# Reading an acetyltransferase surface through edits to a minibinder

The surface we are looking at lies mostly along two helices of an acetyltransferase from Actinomycetes. It mixes charged side chains with proline, valine and glycine, and a 90-residue minibinder covers it, chiefly with its own third and fourth helices.

Target: MDGTVALRTARPEHLPVVAELRWRWWQETGRVPAVSQGEFVRRFVDWARQNADSHRCTVLLRGGTVIGMAWLAITHRVPHPGAVERSSGDVQCVYVVPEERRAGLGGRLIAAVLAQARELGIERLVVHSSDRAIPAYERSGFAVSERLLQNDISRPREAGLP

Starting binder: DEEDLTPAEFYERYRARFADEPPDPELDSLIQRLIALAEQGKRASERELDSLLDQLYAAVQRKAAEPSPIAKFWAQQGLSRFVYLVLREL

Predicted structure:
Amino acid sequence: MDGTVALRTARPEHLPVVAELRWRWWQETGRVPAVSQGEFVRRFVDWARQNADSHRCTVLLRGGTVIGMAWLAITHRVPHPGAVERSSGDVQCVYVVPEERRAGLGGRLIAAVLAQARELGIERLVVHSSDRAIPAYERSGFAVSERLLQNDISRPREAGLP
Amino acid sequence: DEEDLTPAEFYERYRARFADEPPDPELDSLIQRLIALAEQGKRASERELDSLLDQLYAAVQRKAAEPSPIAKFWAQQGLSRFVYLVLREL
């Protein structure tokens, strides 16, 4: 049964391998990392432990080996008279190792994060997706919203306009 | 169960599991140095920790191409479990 795939909420002992997946993904981009792998893993694990209440990781396991991850980022919203405790969510870092792709596993991760968000009573779940991944999100019920706007504040304004 | 191990106890279980395999001196040296750092707790140097982790990750990656049960164990499961135990102590 080591071919069996399972989804689980990441436990603290999974955090180094989750960091390793994040590192592996960065390597696939070809971009030069800003820190060494050792420093990244240490700081990632520390960050994840400090942010466990607001950032939750689902891991994909094959025979005890972590082969994928997905993250739910939770933001507390300003209360209103209809609900004092309110949250929204953001799907981040959905990743399946290259050798396990093309088997619907990314979609299973997305579905698991969506189910987690529903269980937590999250009002709205958003994602900033790559072009390639959009169909998988749409199959799980994500849709473009004309009223959800973004501003890339890190990008310089275009020359010639105020 | 392995969640309760110290880094030293994890190493002893690893050595017992692979008692019939030739030891890997490079991995053993890095592991023992990381165990010593974990035993220092909050006094451990972050610079030394990051350097040893870099060396461990690099060694495991280089050995992953070898047909060795020890190399496979560290590449697939041992590395992340051991690193977790070390970081937990610090």
């Amino acid at each position: 049964m080591d071919g069996t795939v399972a989804l689980r909420t990441a436990r603290p002992e999974h955090l180094p391998v989750v960091a390793e997946l994040r590192w592996r993904w960065w390597q696939e981009t070809g971009r030069v990392p800003a820190v060494s792998q050792g420093e990244f893993v240490r700081r990632f694990v520390d960050w994840a432990r400090q942010n466990a209440d607001s950032h939750r990781c689902t891991v994909l396991l094959r025979g005890g080996t972590v082969i994928g991850m997905a993250w739910l980022a939770i933001t507390h919203r300003v209360p209103h008279p209809g609900a004092v405790e309110r949250s929204s969510g953001d799907v981040q870092c959905v990743y399946v190792v290259p050798e396990e792709r093309r088997a619907g596993l990314g979609g299973r991760l997305i579905a698991a994060v969506l189910a987690q968000a529903r269980e937590l009573g999250i009002e709205r779940l958003v994602v900033h997706s790559s072009d390639r991944a959009i169909p998988a999100y749409e199959r799980s019920g994500f849709a473009v919203s004309e009223r959800l706007l973004q501003n890339d504040i890190s990008r310089p304004r275009e020359a010639g306009l105020p | 169960d392995e969640e309760d191990l110290t880094p030293a106890e994890f190493y002893e279980r690893y050595r017992a599991r692979f008692a019939d395999e030739p030891p890997d001196p490079e991995l053993d040296s890095l592991i023992q140095r990381l165990i010593a750092l974990a035993e220092q707790g909050k006094r451990a140097s972050e610079r030394e920790l990051d350097s040893l982790l870099d060396q461990l990750y690099a060694a495991v990656q280089r050995k992953a191409a070898e047909p060795s049960p020890i190399a496979k164990f560290w590449a697939q499961q041992g590395l992340s479990r051991f690193v977790y135990l070390v970081l937990r102590e610090l």

One target helix presents P12, E13, P16, V17 and E20. The other presents Q37, G38, E39, V41, R42, V45 and R49, while R11 and S36 sit in adjoining loops. Every structure and ranking here comes from computation, and none from a binding experiment.

## 1. Positions 50, 57 and 87

We begin with three binder edits: D to R at position 50, Y to N at position 57 and L to Y at position 87. On helix 3, D50 forms a salt bridge with the target's R42, and Y57 hydrogen-bonds to E20 while lying against Q37 and V41. On helix 4, L87 rests on the target's R42 and V45.

The candidate ranks far lower than the start, with no reliable placement on the target. An arginine facing R42 may be repelled, but we cannot separate that from the other edits.

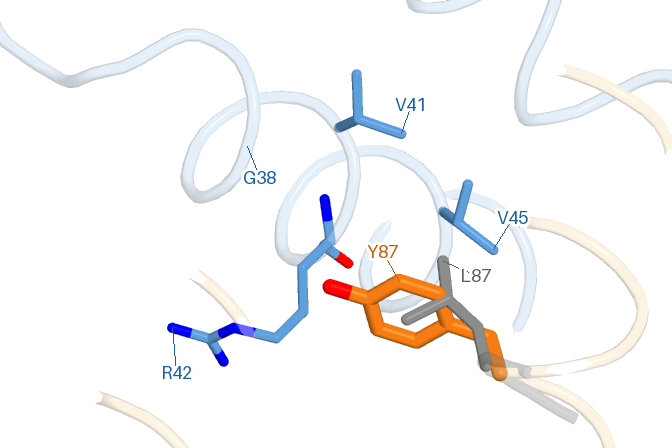
L to Y at position 87, overlaid on the earlier pose near target G38, V41, R42 and V45, with the old side chain gray, the new one orange and target residues blue. Throughout, dashed lines are the polar contacts of just the one model drawn; the discussion ignores those that don't recur across predictions.

## 2. Positions 46 and 53

Next come E to K at position 46 and L to R at position 53, both on helix 3. E46 pairs with the target's R42, and L53 lies over its G38.

This one also ranks far lower, and its docking is uncertain. Both edits bring positive charge near the target's R42, a plausible cause.

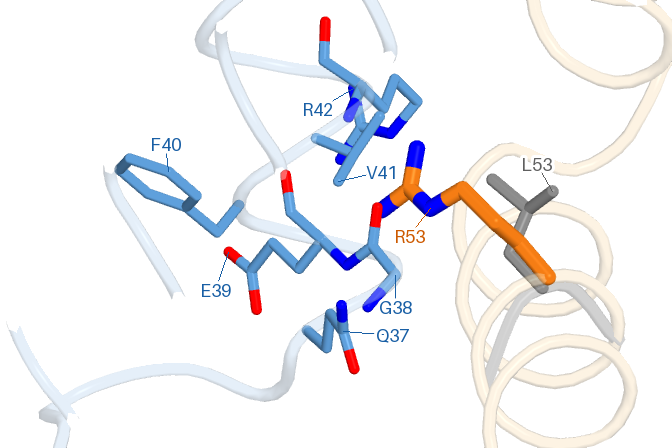
L to R at position 53, overlaid on the earlier pose beside target Q37 through R42.

## 3. Position 46

Now take E to L at position 46 alone. The glutamate both leans on the target's R42 and forms a salt bridge with it.

The candidate ranks higher and becomes the best design so far. Leucine gives up the bridge but still touches R42. Arginine has a hydrocarbon stretch beneath its charged tip, and covering that may be worth more here than a second ion pair beside the binder's D50.

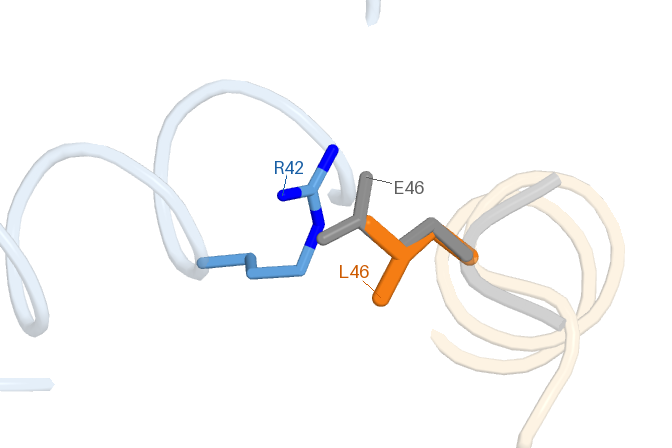
E to L at position 46, beside target R42.

## 4. Positions 53 and 81

Here we have L to M at position 53 and R to T at position 81. L53 covers the target's G38, while R81, on helix 4, only grazes its E13.

Together they rank higher, and both are carried forward. M53 reaches the target's V41 as well as G38, and T81 remains marginal. Flexible methionine may fit better over the space that glycine leaves, though neither edit is tested alone.

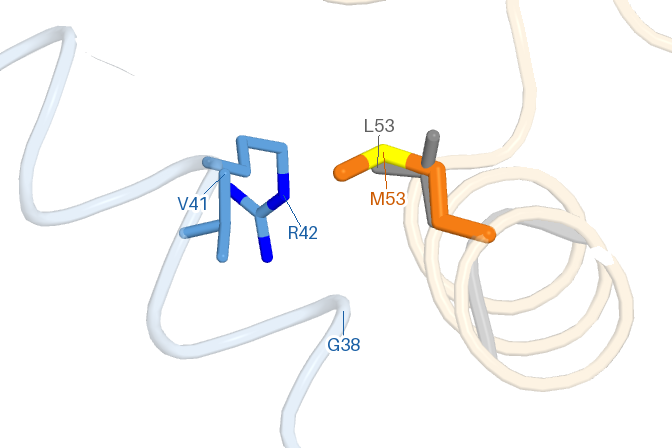
L to M at position 53, with target G38, V41 and R42.

## 5. Positions 53 and 80

This candidate combines M to Y at position 53 with S to E at position 80. M53 lies on the target's G38 and V41. S80, on helix 4, hydrogen-bonds to the target backbone at E13 and V17.

It ranks far lower, and no dependable pose emerges. Either larger side chain could crowd the interface, and the new glutamate faces a helix already carrying E13 and E20.

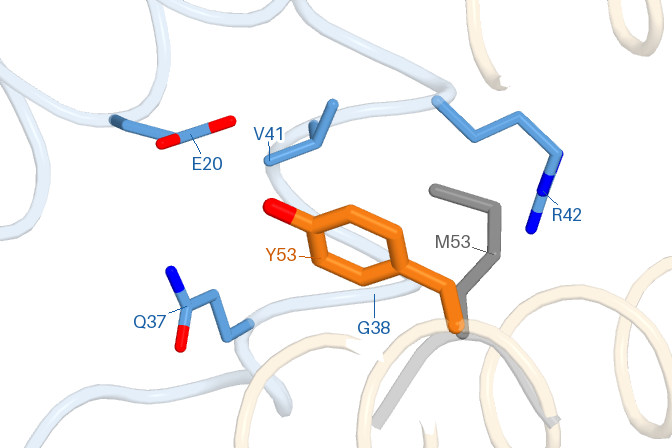
M to Y at position 53, overlaid on the earlier pose near target E20, Q37, G38, V41 and R42.

## 6. Positions 46 and 50

Consider L to H at position 46 with D to M at position 50. Both original residues meet the target's R42, leucine through nonpolar contact and aspartate through charge.

The pair ranks far lower, leaving the binding geometry unresolved. Disturbing two partners of R42 at once is a likely explanation.

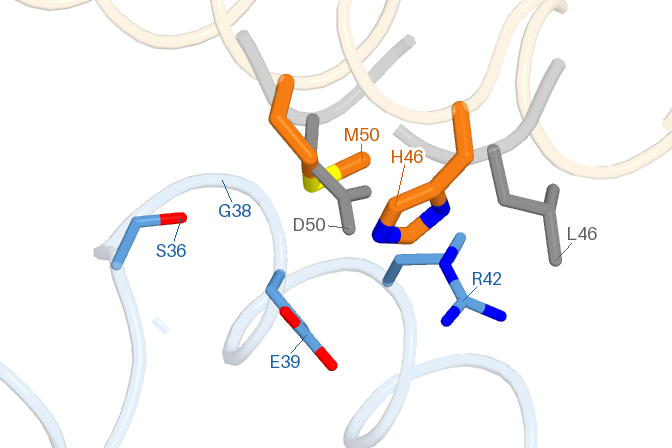
L to H at position 46 and D to M at position 50, with target S36, G38, E39 and R42.

## 7. Positions 54, 84 and 88

The edits are D to G at position 54, Y to S at position 84 and R to E at position 88. On helix 3, D54 hydrogen-bonds to the target's S36 and the backbone of Q37 and G38. On helix 4, Y84 covers the target's P12, E13 and P16, and R88 brushes R49.

The result ranks far lower. G54 loses those hydrogen bonds, and E88 forms no salt bridge with R49. S84 keeps P16 and finds hydrogen bonds to the P12 backbone and R49, which apparently cannot offset the combined losses.

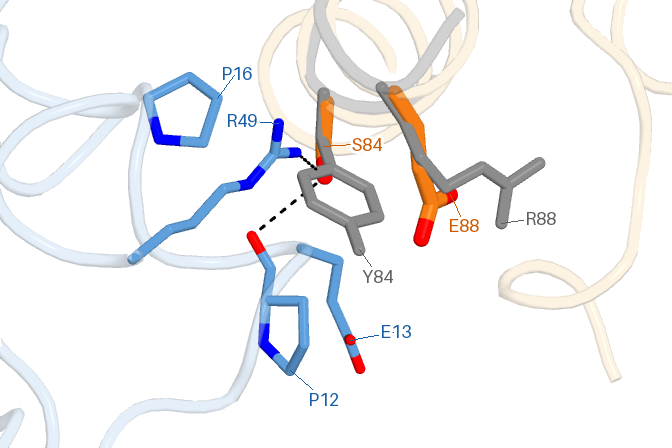
Y to S at position 84 and R to E at position 88, with target P12, E13, P16 and R49.

## 8. Positions 3, 49 and 57

Now we take E to A at position 3, L to V at position 49 and Y to F at position 57. E3, in a loop, pairs with the target's R11 but sits near the like-charged E13. L49, on helix 3, hardly reaches R42. Y57 contacts the target's E20, Q37 and V41.

This candidate ranks higher, so all three edits stay. A3 only skims E13, V49 has no lasting contact, and F57 keeps its neighbours without the hydrogen bond to E20. Elsewhere, M53 shifts from the target's V41 to R42, while T81 settles against E13 and R88 against R49. Relieved repulsion or better seating could be responsible, but the credit belongs to the set.

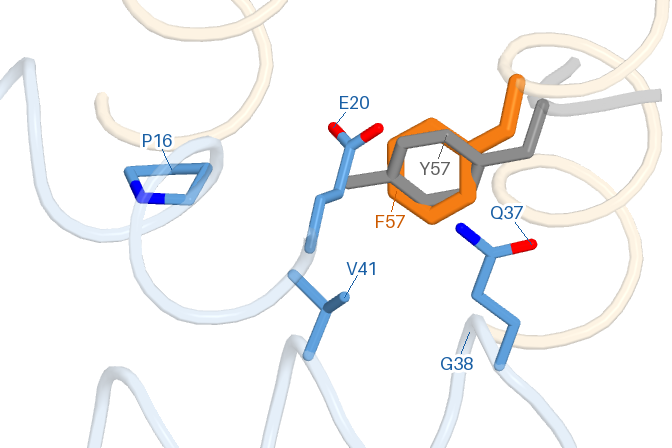
Y to F at position 57, with target P16, E20, Q37, G38 and V41.

## 9. Positions 46, 57 and 84

Next are L to G at position 46, F to I at position 57 and Y to W at position 84. L46 rests on the target's R42, F57 spans E20, Q37 and V41, and Y84 covers P12, E13 and P16.

The combination ranks lower. G46 nearly loses R42, I57 keeps only Q37, and the binder's R88 leaves R49. W84 adds the target's V45, but thinner contact along helix 3 probably outweighs any gain.

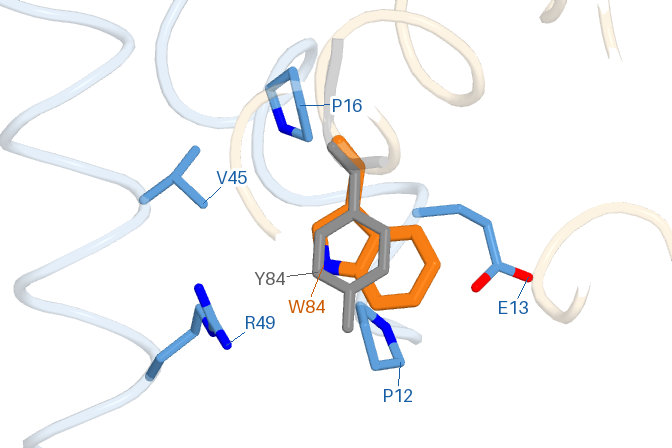
Y to W at position 84, with target P12, E13, P16, V45 and R49.

## 10. Position 54

Take D to H at position 54. The aspartate hydrogen-bonds to the target backbone at G38.

With histidine, the design ranks lower. H54 only brushes Q37 and G38, although the binder's Q77 gains a hydrogen bond to the E13 backbone. G38 lies at the start of a helix, where backbone NH groups are exposed, and aspartate is probably the better acceptor for them.

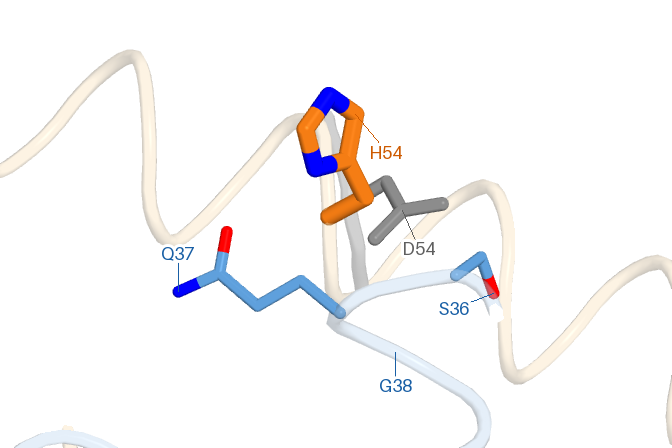
D to H at position 54, with target S36, Q37 and G38.

## 11. Position 57

The edit is F to M at position 57, where the ring lies against the target's E20, Q37 and V41.

The candidate ranks about level, and we keep phenylalanine. M57 reaches the same residues, and the binder's M53 regains V41. This suggests that nonpolar reach matters more here than an aromatic ring.

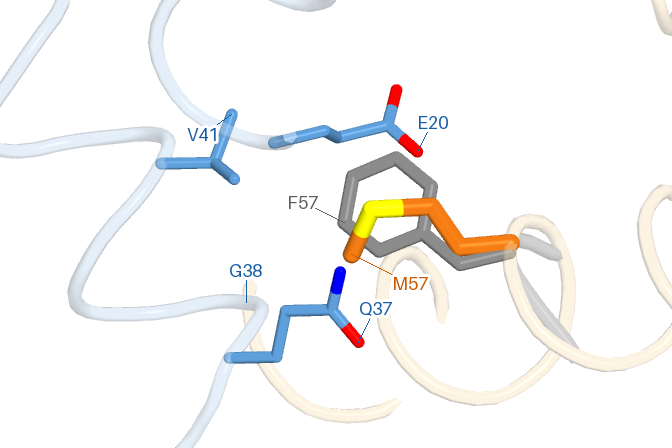
F to M at position 57, with target E20, Q37, G38 and V41.

## 12. Position 50

Now comes D to W at position 50. D50 touches the target's G38 and E39 and bridges to R42, despite sharing E39's charge.

This single edit ranks far lower. W50 keeps G38 and E39, but the salt bridge disappears. The binder's L46 and M53 also lose R42, and R88 loses R49, with gains elsewhere failing to compensate. Aspartate may hold R42 where its nonpolar neighbours can reach it, though tryptophan's bulk could also be disruptive.

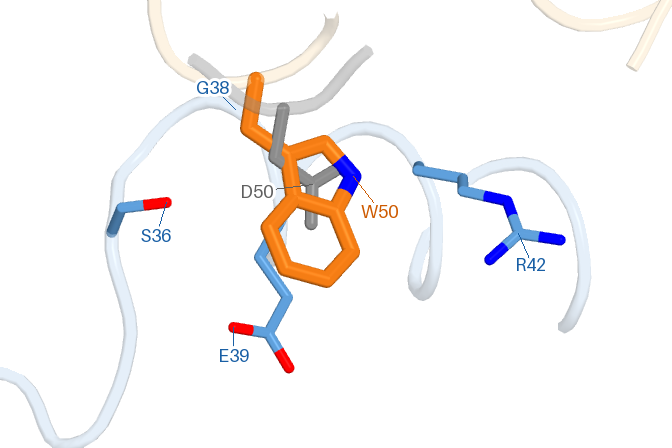
D to W at position 50, with target S36, G38, E39 and R42.

## 13. Position 80

Here is S to Y at position 80. The serine sits against the target's V17 and hydrogen-bonds to the backbone at E13 and V17.

Tyrosine ranks lower. It spreads across P16, V17 and E20 but gives up the hydrogen bonds, while the binder's T81 and R88 lose their hold on E13 and R49. A small side chain probably lets helix 4 approach more closely.

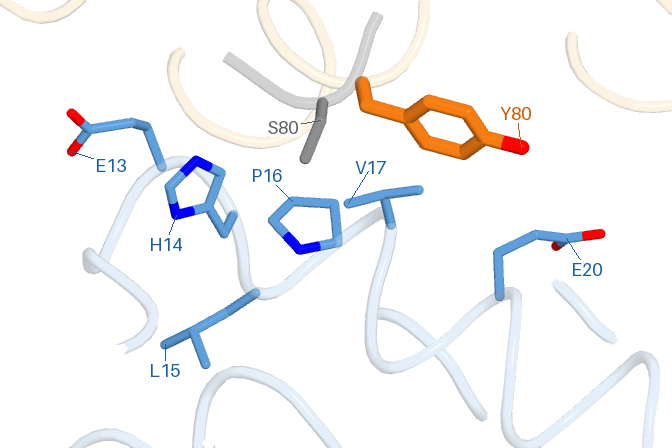
S to Y at position 80, with target E13 through V17 and E20.

## 14. Positions 50, 54 and 57

These edits run along helix 3: D to S at position 50, D to S at position 54 and F to N at position 57. The original residues supply the bridge to the target's R42, the hydrogen bond to G38, and cover for E20, Q37 and V41.

The candidate ranks far lower and cannot be placed with confidence. The small, neutral replacements probably remove too many anchors together.

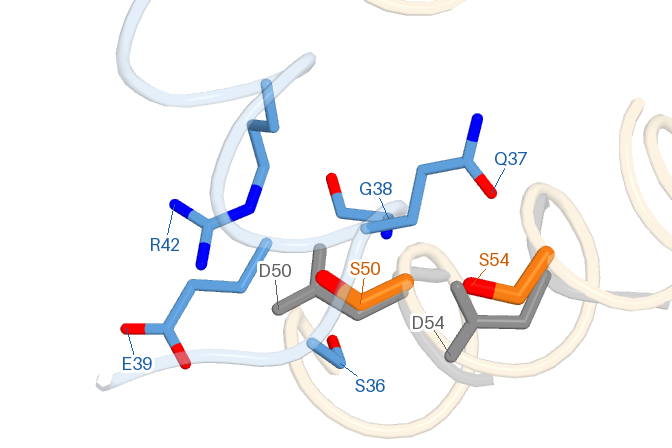
D to S at positions 50 and 54, overlaid on the earlier pose near target S36 through E39 and R42.

## 15. Positions 57 and 84

We turn to F to W at position 57 and Y to H at position 84. F57 meets the target's E20, Q37 and V41, and Y84 meets P12, E13 and P16.

The two together rank lower. W57 touches P16 and E20, abandoning Q37 and V41. H84 keeps its neighbours and hydrogen-bonds to the target's R49, which the binder's R88 loses. Position 57 no longer links the two target helices, a possible cause.

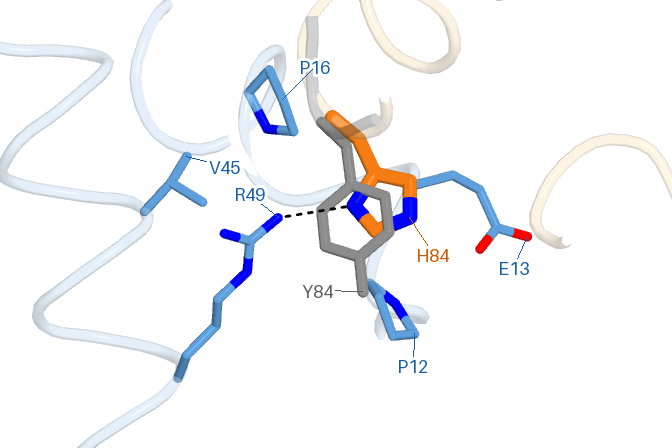
Y to H at position 84, with target P12, E13, P16, V45 and R49.

## 16. Positions 50 and 81

Consider D to Y at position 50 with T to N at position 81. D50 bridges to the target's R42, and T81 rests on its E13.

This candidate ranks far lower. N81 keeps E13, and Y50 touches R42 and hydrogen-bonds to it, but the binder's M53 loses R42 and R88 loses R49. A neutral hydrogen bond seems a poor substitute for the ion pair, in keeping with the low ranking of every candidate that replaces D50.

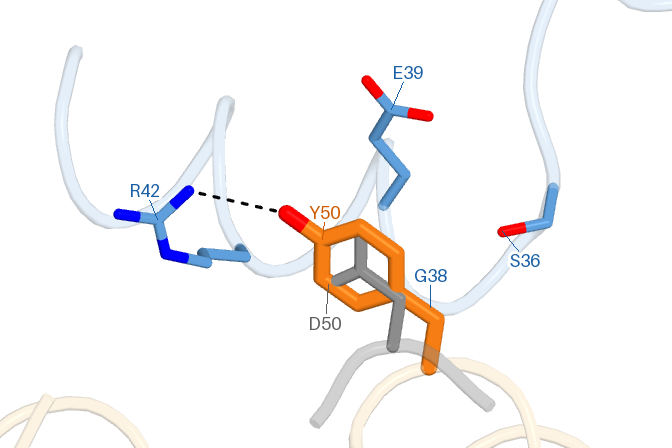
D to Y at position 50, with target S36, G38, E39 and R42.

## What this target wants

The best design overall is candidate 8, which ranks far higher than the start and has a confidently predicted interface. It carries A3, L46, V49, M53, F57 and T81.

Final binder: DEADLTPAEFYERYRARFADEPPDPELDSLIQRLIALAEQGKRASLREVDSLMDQLFAAVQRKAAEPSPIAKFWAQQGLSTFVYLVLREL

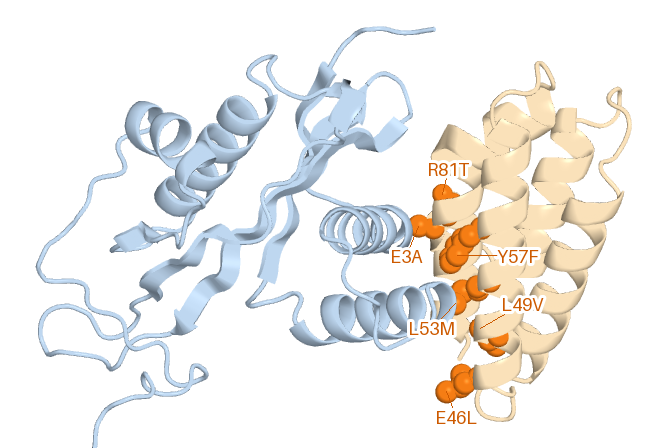
The final complex, with the target pale blue, the binder pale orange and side chains that differ from the start as orange spheres.

On binder helix 3, the predictions favor aspartate at 50 to pair with the target's R42, flanked by nonpolar L46 and M53. They favor aspartate at 54 for the target's G38 backbone, and phenylalanine or methionine at 57 to span E20, Q37 and V41.

On helix 4, they favor a small hydrogen-bonding serine at 80. The binder's V83 and Y84 cover the target's P16, L87 meets R42 and V45, and T81 and R88 touch E13 and R49, though none of these is tested alone.

The predictions argue against replacing either aspartate, adding bulk at 80 or shortening the reach of 57. Less directly, they warn against positive charge near the target's R42. An added contact is not expected to strengthen binding if it costs one of these anchors.